# A helical minibinder on a cyanobacterial S1 domain

The starting design was an 89-residue minibinder that laid two helices against an S1 motif domain-containing protein from Cyanophyceae. The target sequence shown here may be just one domain of that protein.

Target: MMHPDEVNKRFPRGKKVCGIVCQHRHFGLFVEIPGTDILGLVDTTGYKSTDSYPEIGSEIEVTILQFRDSENPLKRHFRLGVNSAIFSTDI

Starting binder: HLSKPNREEIIKILEEEVETLIKIITVLHDIIKALKKRVRELLAQKGNGKAQKEAEELKEIIEKLLNIKSDNMDALVVAQKIIEVLKAM

This is the structural model for those sequences.
């Protein structure tokens, strides 16, 4: 388990990293961050259009918005941003 | 010393909690989006001081709802992680 200081050093706010989509919800995406045991969450409330989501298992570029830290490692996760274009599909 | 049947019972309880959290977060998501739309409509009324004041009041409500949604999203992360751990045992 990575120490919070190391997490903040390796994954500062604004850094772009690769994530793997692992779950779809009406309000967002859950994303795995390779090389960590820390889950990421994209909250789609802040996006105007979310007509389609990237497929589960697909690789997407995500931006670290916040590390939600807790003494309980089960509560630790990232809040992530994405380019809104990933929610669009040309028909 | 958790037995397999006890783990399965705990998993069932947590899955029910996950369903409840999803419903709560979904309602908050939809309310927040509707309120944000209303704020945009009010701010489009340039020079209308009453609309500007109402928009600021709604922004405060949106902030509180975002905090509540965020807390429920934290709880959802925990519940799902515990289920994952118990299923891997």
């Amino acid at each position: 388990m990575m120490h919070p200081d190391e997490v903040n050093k390796r994954f500062p706010r604004g850094k772009k990293v690769c994530g793997i989509v692992c779950q779809h919800r009406h309000f967002g995406l859950f994303v795995e961050i390779p090389g960590t045991d820390i889950l990421g969450l994209v909250d789609t409330t802040g996006y105007k259009s979310t007509d389609s989501y990237p497929e589960i298992g697909s690789e997407i570029e995500v931006t670290i918005l916040q590390f939600r830290d807790s003494e309980n490692p089960l509560k630790r996760h990232f809040r992530l941003g994405v380019n809104s274009a990933i929610f669009s599909t040309d028909i | 010393h958790l037995s397999k049947p006890n783990r399965e019972e705990i998993i069932k309880i947590l899955e029910e909690e996950v369903e409840t959290l999803i419903k709560i977060i979904t309602v908050l998501h939809d309310i927040i989006k509707a309120l944000k739309k209303r704020v945009r409509e009010l701010l489009a009324q340039k020079g209308n001081g009453k609309a500007q004041k109402e928009a600021e009041e709604l922004k405060e409500i949106i902030e509180k709802l975002l905090n509540i949604k965020s807390d429920n999203m934290d709880a959802l992360v925990v519940a799902q992680k515990i289920i994952e751990v118990l299923k891997a045992m």

Helix 1 of the binder ran along the target's Arg25 and the loops carrying His26, Phe27 and Thr45. Helix 2 crossed the target's strands, where binder Met73 and Leu76 met a hydrophobic patch made of Phe27, Phe30 and Leu41. Salt bridges lay alongside, from binder Lys69 to target Asp43 and from binder Asp74 to target Arg68 and Arg79.

All structures and binding outcomes described here were computed, and none was measured in the laboratory. A script chose the edits, and each variant was compared with the baseline, meaning the best design up to that point.

## Along helix 2 and the neighbouring target loops

The first variant, E84N, replaced a glutamate near the end of helix 2 that had no persistent contact with the target. It underperformed badly in silico. Asn84 made no lasting contact either. Binder Lys81 gained hydrogen bonds to the target backbone at Pro73 and Arg76, while binder Gln80 lost its bond to target Arg25. These changes do not readily explain so large a drop.

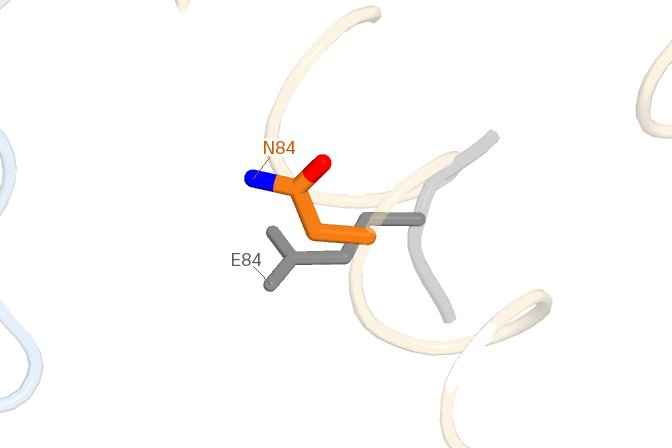
The E84N site, with no target residue near enough to draw; close-ups show the old side chain in gray, the new one in orange and target residues in blue. Dashes in these pictures mark polar contacts in a single prediction; the description keeps to bonds found in a majority of the models.

H29A/D71K/K81S changed both helices. Binder His29 had rested against the target's His26, Phe27 and Thr45, hydrogen-bonding to the last, while Asp71 had grazed target Arg68 and Lys81 had leaned on target Leu74. The modelled interface deteriorated sharply, and the binder could not be placed reliably. Losing the histidine ring or putting a lysine near an arginine could each have hurt, but their effects could not be separated.

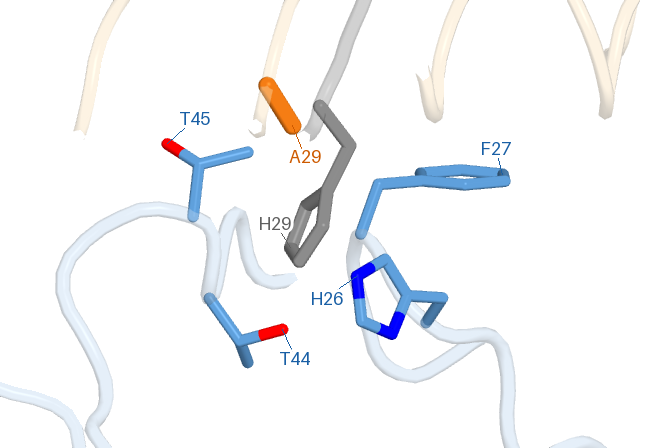
H29A beside target His26, Phe27, Thr44 and Thr45.

K69T shortened the binder lysine that formed a salt bridge with target Asp43 and a hydrogen bond with target Thr45. This variant underperformed the baseline by a wide margin in silico. Thr69 did not engage the target, the pose shifted, and binder His29 came away from target His26 and Thr45. Threonine probably lacked both the reach and the charge to hold this part of the interface.

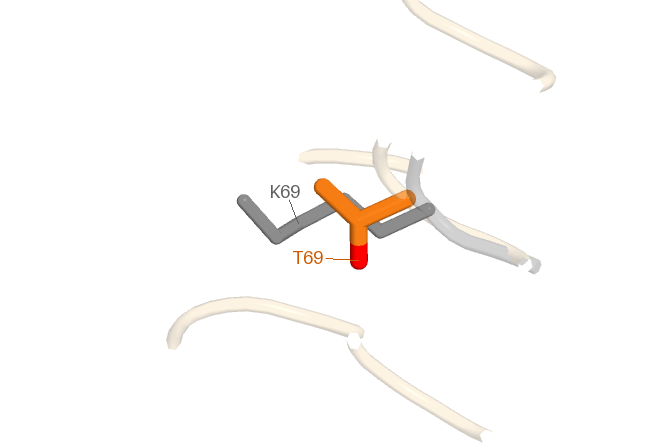
K69T, with the old binder overlaid on the new pose and no target residue in drawing range.

In T26Y/K69P/L76F, the same lysine changed along with binder Thr26, which lay against target His26, and binder Leu76, which touched target Phe27 and Phe30. The modelled interface deteriorated severely, leaving no trustworthy pose. Proline removes the charge and tends to disrupt a helix, though the new aromatic rings may also have crowded the surface.

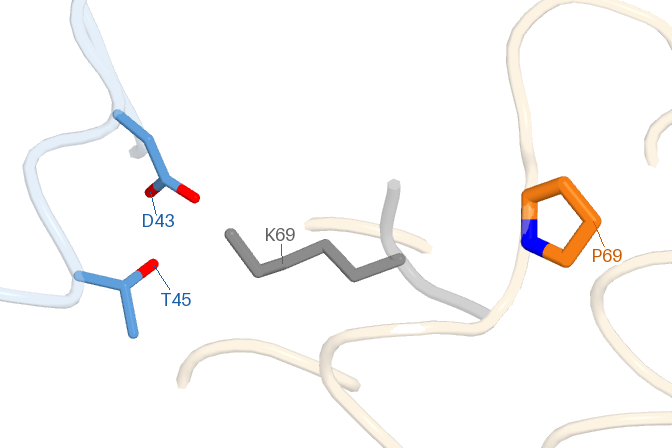
K69P near target Asp43 and Thr45, with the variant overlaid on the earlier pose.

## Around the target's His26, Phe27 and Phe30

T26K changed only the binder threonine next to target His26. It underperformed in silico. Lys26 still touched that histidine, so no lost contact accounted for the result. A long, charged side chain may simply have suited the spot less well than a compact one.

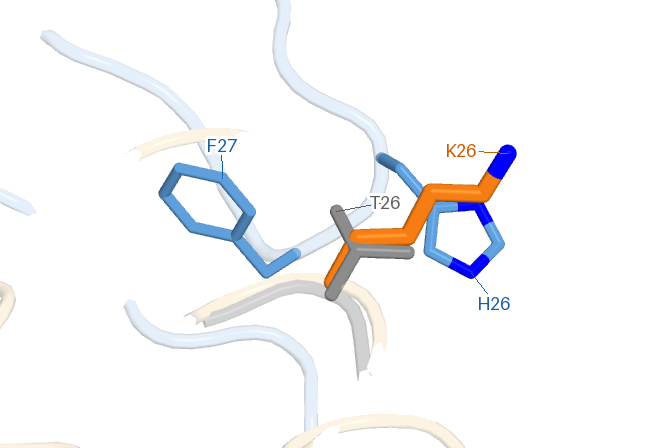
T26K with target His26 and Phe27.

Next, L76E put an acid in place of the binder leucine lying against target Phe27 and Phe30. The modelled interface deteriorated greatly, and no dependable binding pose emerged. The likely cost was pressing a carboxylate, which prefers water, against aromatic rings that could offer it no complementary charge.

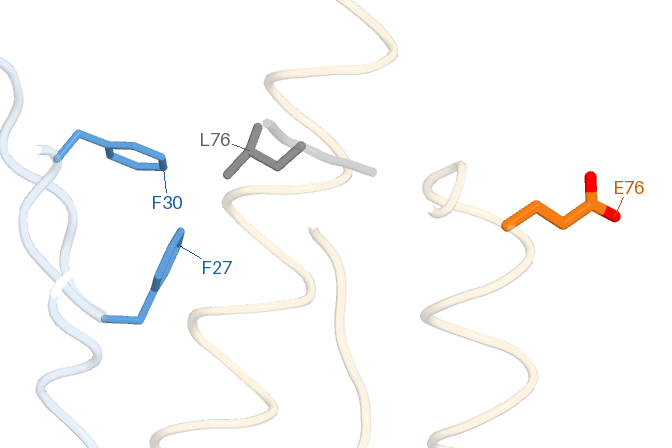
L76E by target Phe27 and Phe30, with the variant superimposed on the earlier pose.

I25F/T26D/S70A altered binder Ile25 and Thr26, which touched target Phe27 and His26 respectively, and binder Ser70, which hydrogen-bonded to target Arg79. The combination heavily underperformed in silico, and its placement was uncertain. Added bulk, a new charge and a missing hydroxyl were all plausible causes.

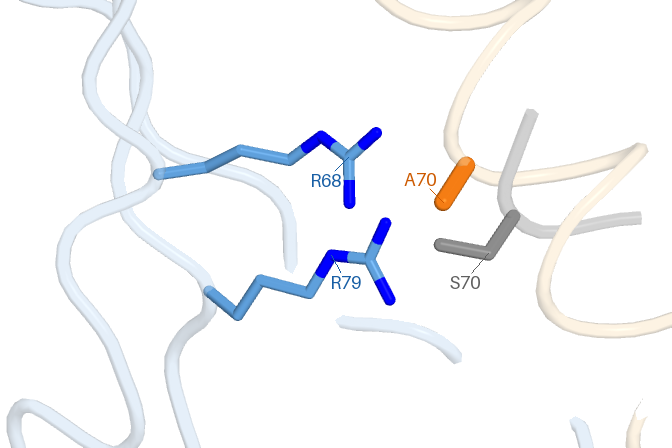
S70A with target Arg68 and Arg79.

I25A/L66I/V77F replaced binder Ile25 beside target Phe27, binder Leu66, which had no regular partner, and binder Val77 beside target His77. This variant outperformed the starting design in silico and became the baseline, carrying all three edits forward.

In a shifted pose, Ala25 still touched target Phe27, Ile66 met target Asp43 and Arg79, and Phe77 settled against target Cys22, Phe30 and Leu39. Binder Asp71 gained a salt bridge to target Arg68, while binder His29, Asp30 and Lys33 lost hydrogen bonds. Covering more hydrophobic surface with Phe77 is an appealing explanation, but no edit was tested alone.

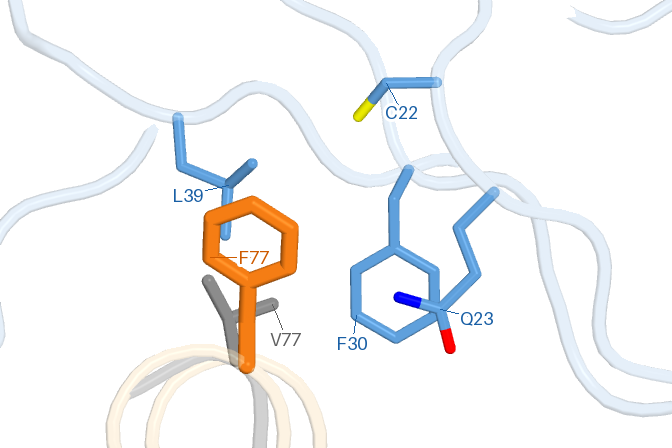
V77F among target Cys22, Gln23, Phe30 and Leu39, with the old binder overlaid on the new pose.

V18I added a methyl group to a helix 1 valine that had no consistent target contact. The modelled interface was essentially unchanged in quality, and the edit was not kept. Ile18 did reach target Phe27, but this peripheral contact apparently added little.

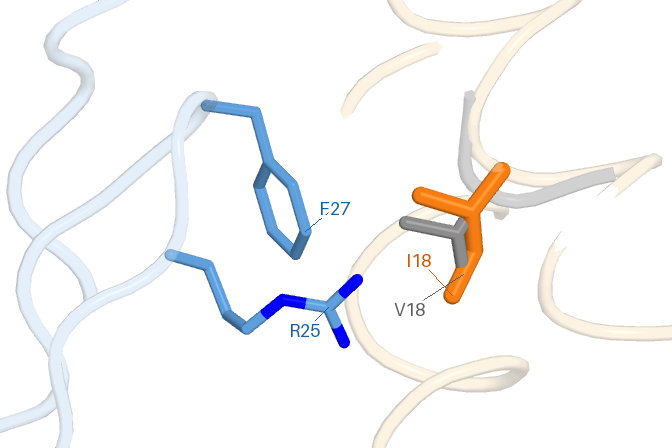
V18I near target Arg25 and Phe27, with the old binder placed on the new pose.

## The polar edges of helix 2

E63V removed the binder glutamate that, in the baseline, formed a salt bridge with target Arg79. The variant underperformed greatly in silico. Val63 found no partner, and despite some new contacts elsewhere, binder Asp71 lost its bridge to target Arg68 and binder Leu76 left target Phe27. An acid at position 63 probably helped hold the helix against the target's arginines.

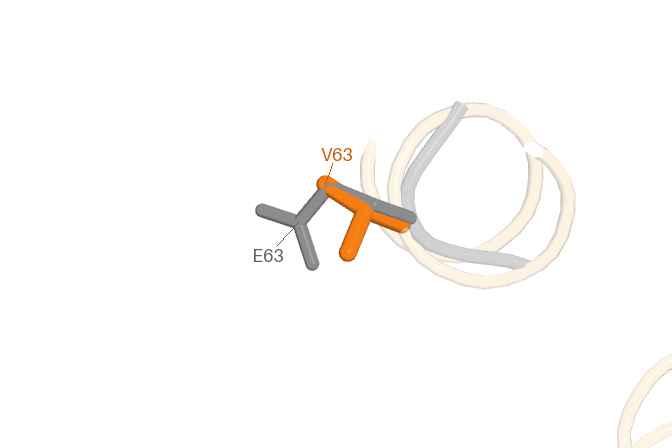
E63V, with the old binder overlaid on the new pose and no target residue close enough to show.

A25S/N67D/Q80Y changed binder Ala25 beside target Phe27, Asn67, which hydrogen-bonded to target Arg68 and Arg79, and Gln80, which hydrogen-bonded to target Gln23. The modelled interface deteriorated steeply. Ser25 kept its contact, but Tyr80 only brushed target Gln23, and Asp67 failed to engage the arginines despite its complementary charge. The lost hydrogen bonds may have mattered, although no single edit could be blamed.

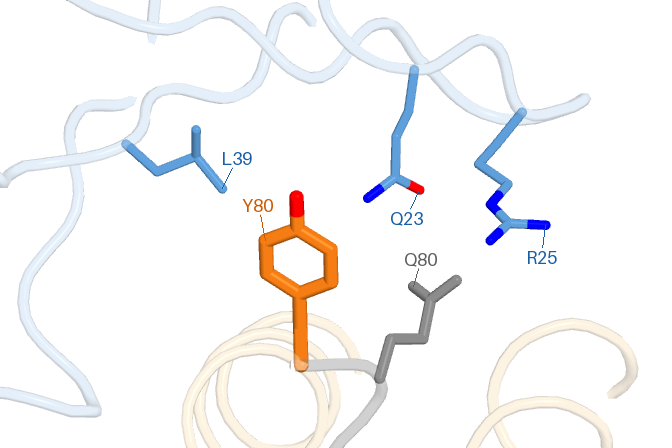
Q80Y with target Gln23, Arg25 and Leu39.

E60K reversed the charge of a binder residue that had no stable contact with the target. In silico, it underperformed by a large margin. Lys60 also stayed clear, yet the pose moved, trading the contacts of binder Asp71 with target Arg68 and binder Leu76 with target Phe27 for hydrogen bonds elsewhere. Longer-range repulsion from the target's arginines is conceivable, but the direct contacts gave no explanation.

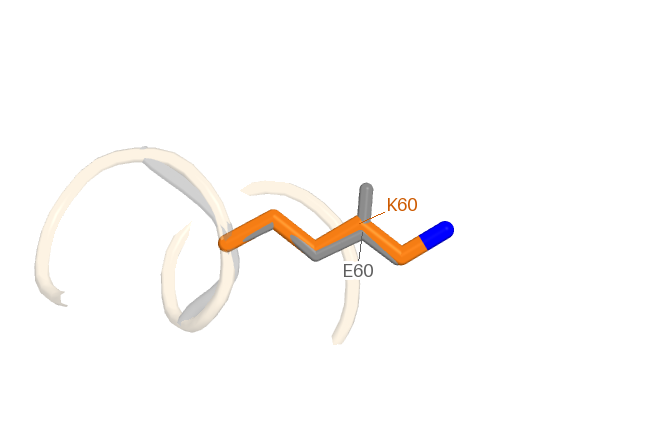
E60K, with the old binder superimposed on the new pose and no target residue within drawing distance.

Q80N shortened the binder glutamine bonded to target Gln23 while keeping its amide. The modelled interface held about level, so the baseline stayed. In an adjusted pose, Asn80 hydrogen-bonded to target Gln23 and Arg25 and touched target Phe27 and Phe30. Either amide seemed able to do the job.

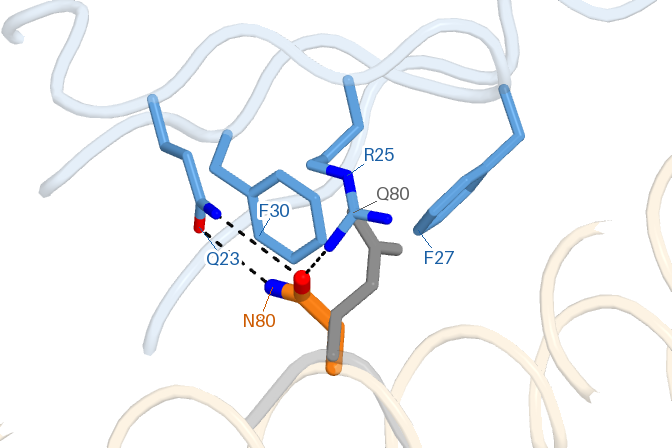
Q80N among target Gln23, Arg25, Phe27 and Phe30, with the old binder overlaid on the new pose.

## The two helices and their polar partners

T26A trimmed the binder threonine, which in this baseline both touched and hydrogen-bonded to target His26. The variant strongly underperformed in silico. Ala26 kept the contact but could not make the bond. The pose shifted, restoring hydrogen bonds from binder His29, Asp30 and Lys33 but parting binder Asp71 from target Arg68 and binder Leu76 from target Phe27. Together with T26K, this suggested that threonine's compact shape and hydroxyl both suited the site.

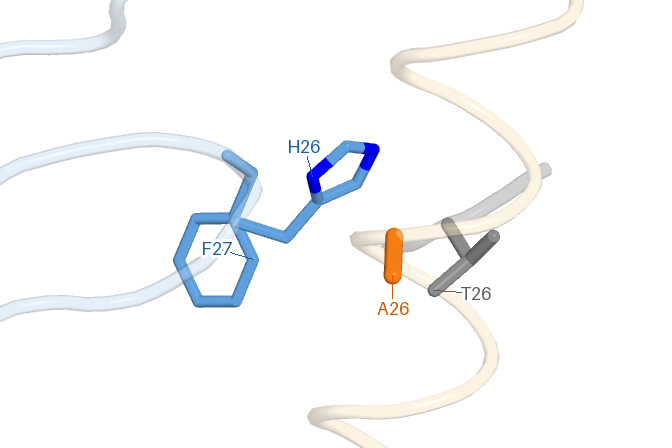
T26A next to target His26 and Phe27.

E63R/N67M/Q80R replaced binder Glu63 and Asn67, partners of the target's arginines, and binder Gln80, the partner of target Gln23. The modelled interface deteriorated. Arg63 and Met67 made no lasting contacts, while Arg80 kept the bond to target Gln23 and touched target Phe30. The pose shifted, with the same trade of contacts elsewhere as in T26A. Losing the arginines' partners probably contributed, though it was unclear why the drop was smaller than for E63V alone.

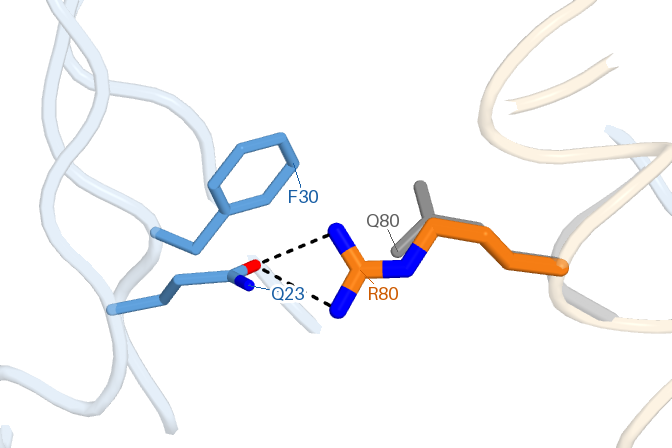
Q80R with target Gln23 and Phe30, and the old binder laid over the new pose.

S70V replaced a binder serine that now hydrogen-bonded to target His77 and nestled against target Arg79. It underperformed severely in silico, with no reliable placement on the target. Valine lacks the hydroxyl and adds a branch, either of which could be costly in a close, polar spot. The earlier variant containing S70A had also lacked that hydroxyl.

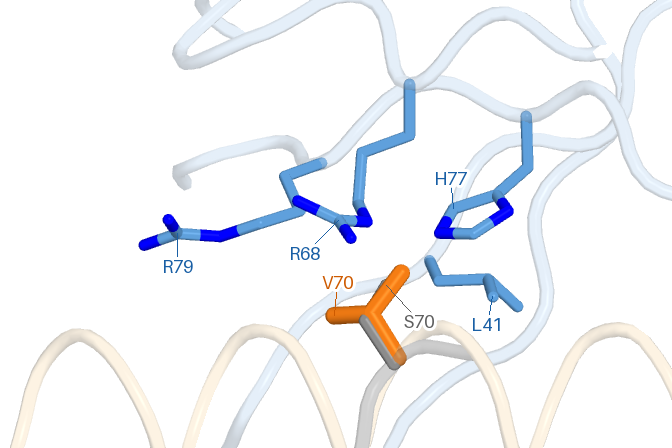
S70V amid target Leu41, Arg68, His77 and Arg79, with the variant overlaid on the earlier pose.

## Along helix 1

V39A shrank a binder valine that had no sustained contact with the target. The modelled interface improved, and this variant became the baseline. Ala39 made no persistent contact either, so the contacts did not explain the gain. Alanine favours helices more than valine does, which may have helped indirectly.

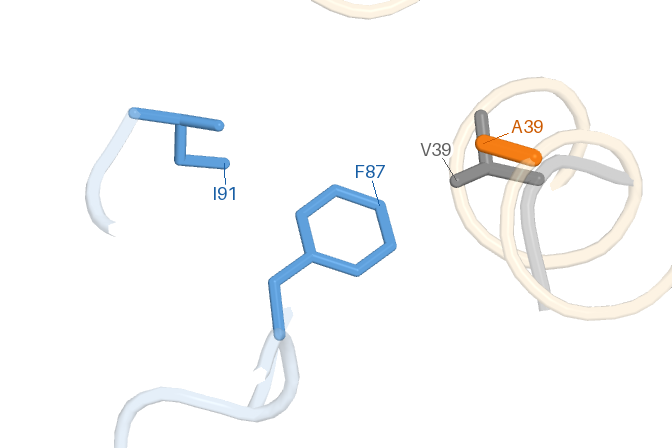
V39A with target Phe87 and Ile91.

Q80A removed the binder amide that, in the new baseline, hydrogen-bonded to target Gln23 and Arg25. The modelled interface deteriorated substantially. Ala80 lost touch with the target, and the shift in pose reached helix 1, where binder Ile22 moved from target Arg25 to Phe27, Thr26 lost its bond to target His26, and Lys36 left target Thr45. Given the neutral result of Q80N, hydrogen bonding seemed to matter more at position 80 than exact length.

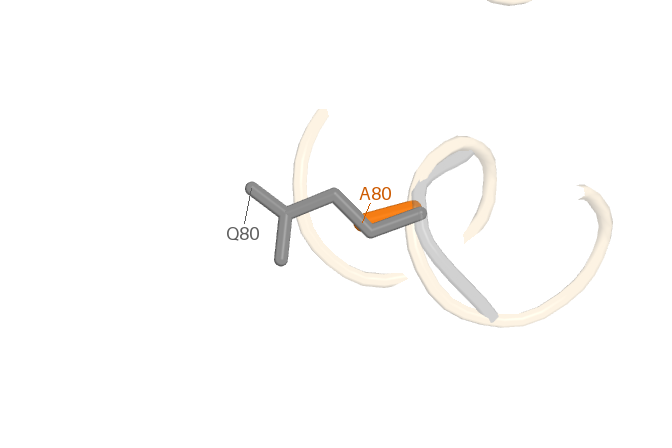
Q80A, with the old binder overlaid on the new pose and no target residue near enough to include.

H29A, this time alone, removed the binder ring lying among target His26, Phe27, Thr44 and Thr45. It underperformed the baseline in silico. The binder adopted a different pose, with Ala29 only skimming target Thr45 and Gly46. The histidine had probably helped seat helix 1 by spanning the two target loops.

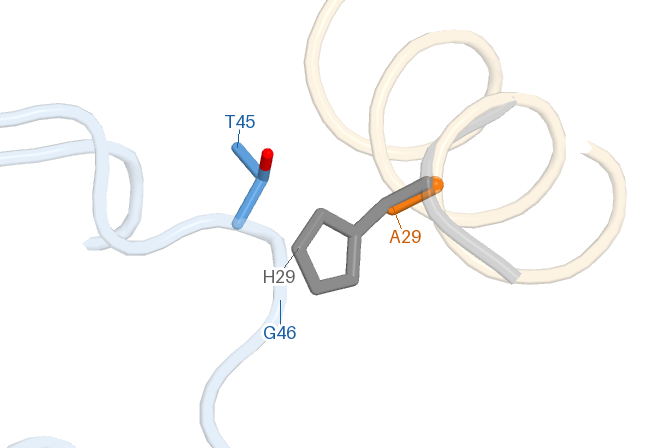
H29A near target Thr45 and Gly46, with the old binder superimposed on the new pose.

## The whole interface

The best design overall carried I25A/V39A/L66I/V77F. It far outperformed the starting design in silico, and its interface was predicted with confidence.

Final binder: HLSKPNREEIIKILEEEVETLIKIATVLHDIIKALKKRARELLAQKGNGKAQKEAEELKEIIEKLINIKSDNMDALFVAQKIIEVLKAM

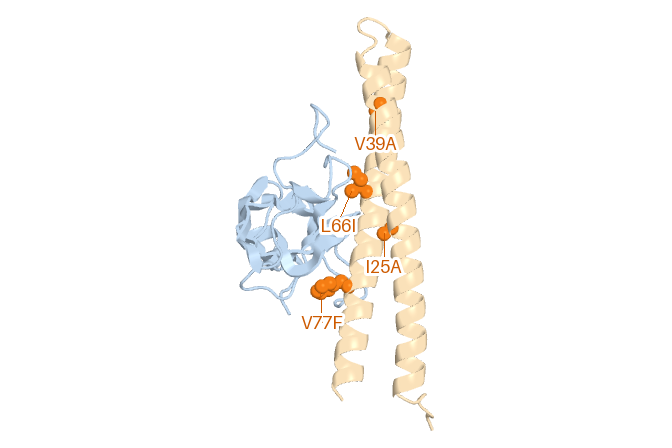
The final complex, with the target in pale blue, the binder in pale orange and the side chains that differ from the start as orange spheres.

The predictions favoured a hydrophobic centre on helix 2, with binder Met73, Leu76 and Phe77 covering the target's Cys22, Phe27, Phe30, Leu39 and Leu41. Binder Ala25 and Ile66 flanked this centre, though their individual contributions, like that of Phe77, remained unresolved.

Around it, the models preferred well-matched polar groups on the binder: an acid at 63 for target Arg79, a long positive side chain at 69 for target Asp43, a small hydroxyl at 70 for target His77, and an amide at 80 for target Gln23 and Arg25. Binder Asn67 and Asp71 also engaged the target's arginines. On helix 1, the predictions favoured Thr26 against target His26, His29 between the loops and alanine over valine at 39, while Lys36 reached target Asp43 and Thr45.

The computed results argued against putting an acid at binder position 76, stripping away those polar groups, or shrinking His29. They also warned against treating binder Glu60 and Glu84 as free to change, since replacing either was predicted to be very costly even though neither had a lasting contact with the target.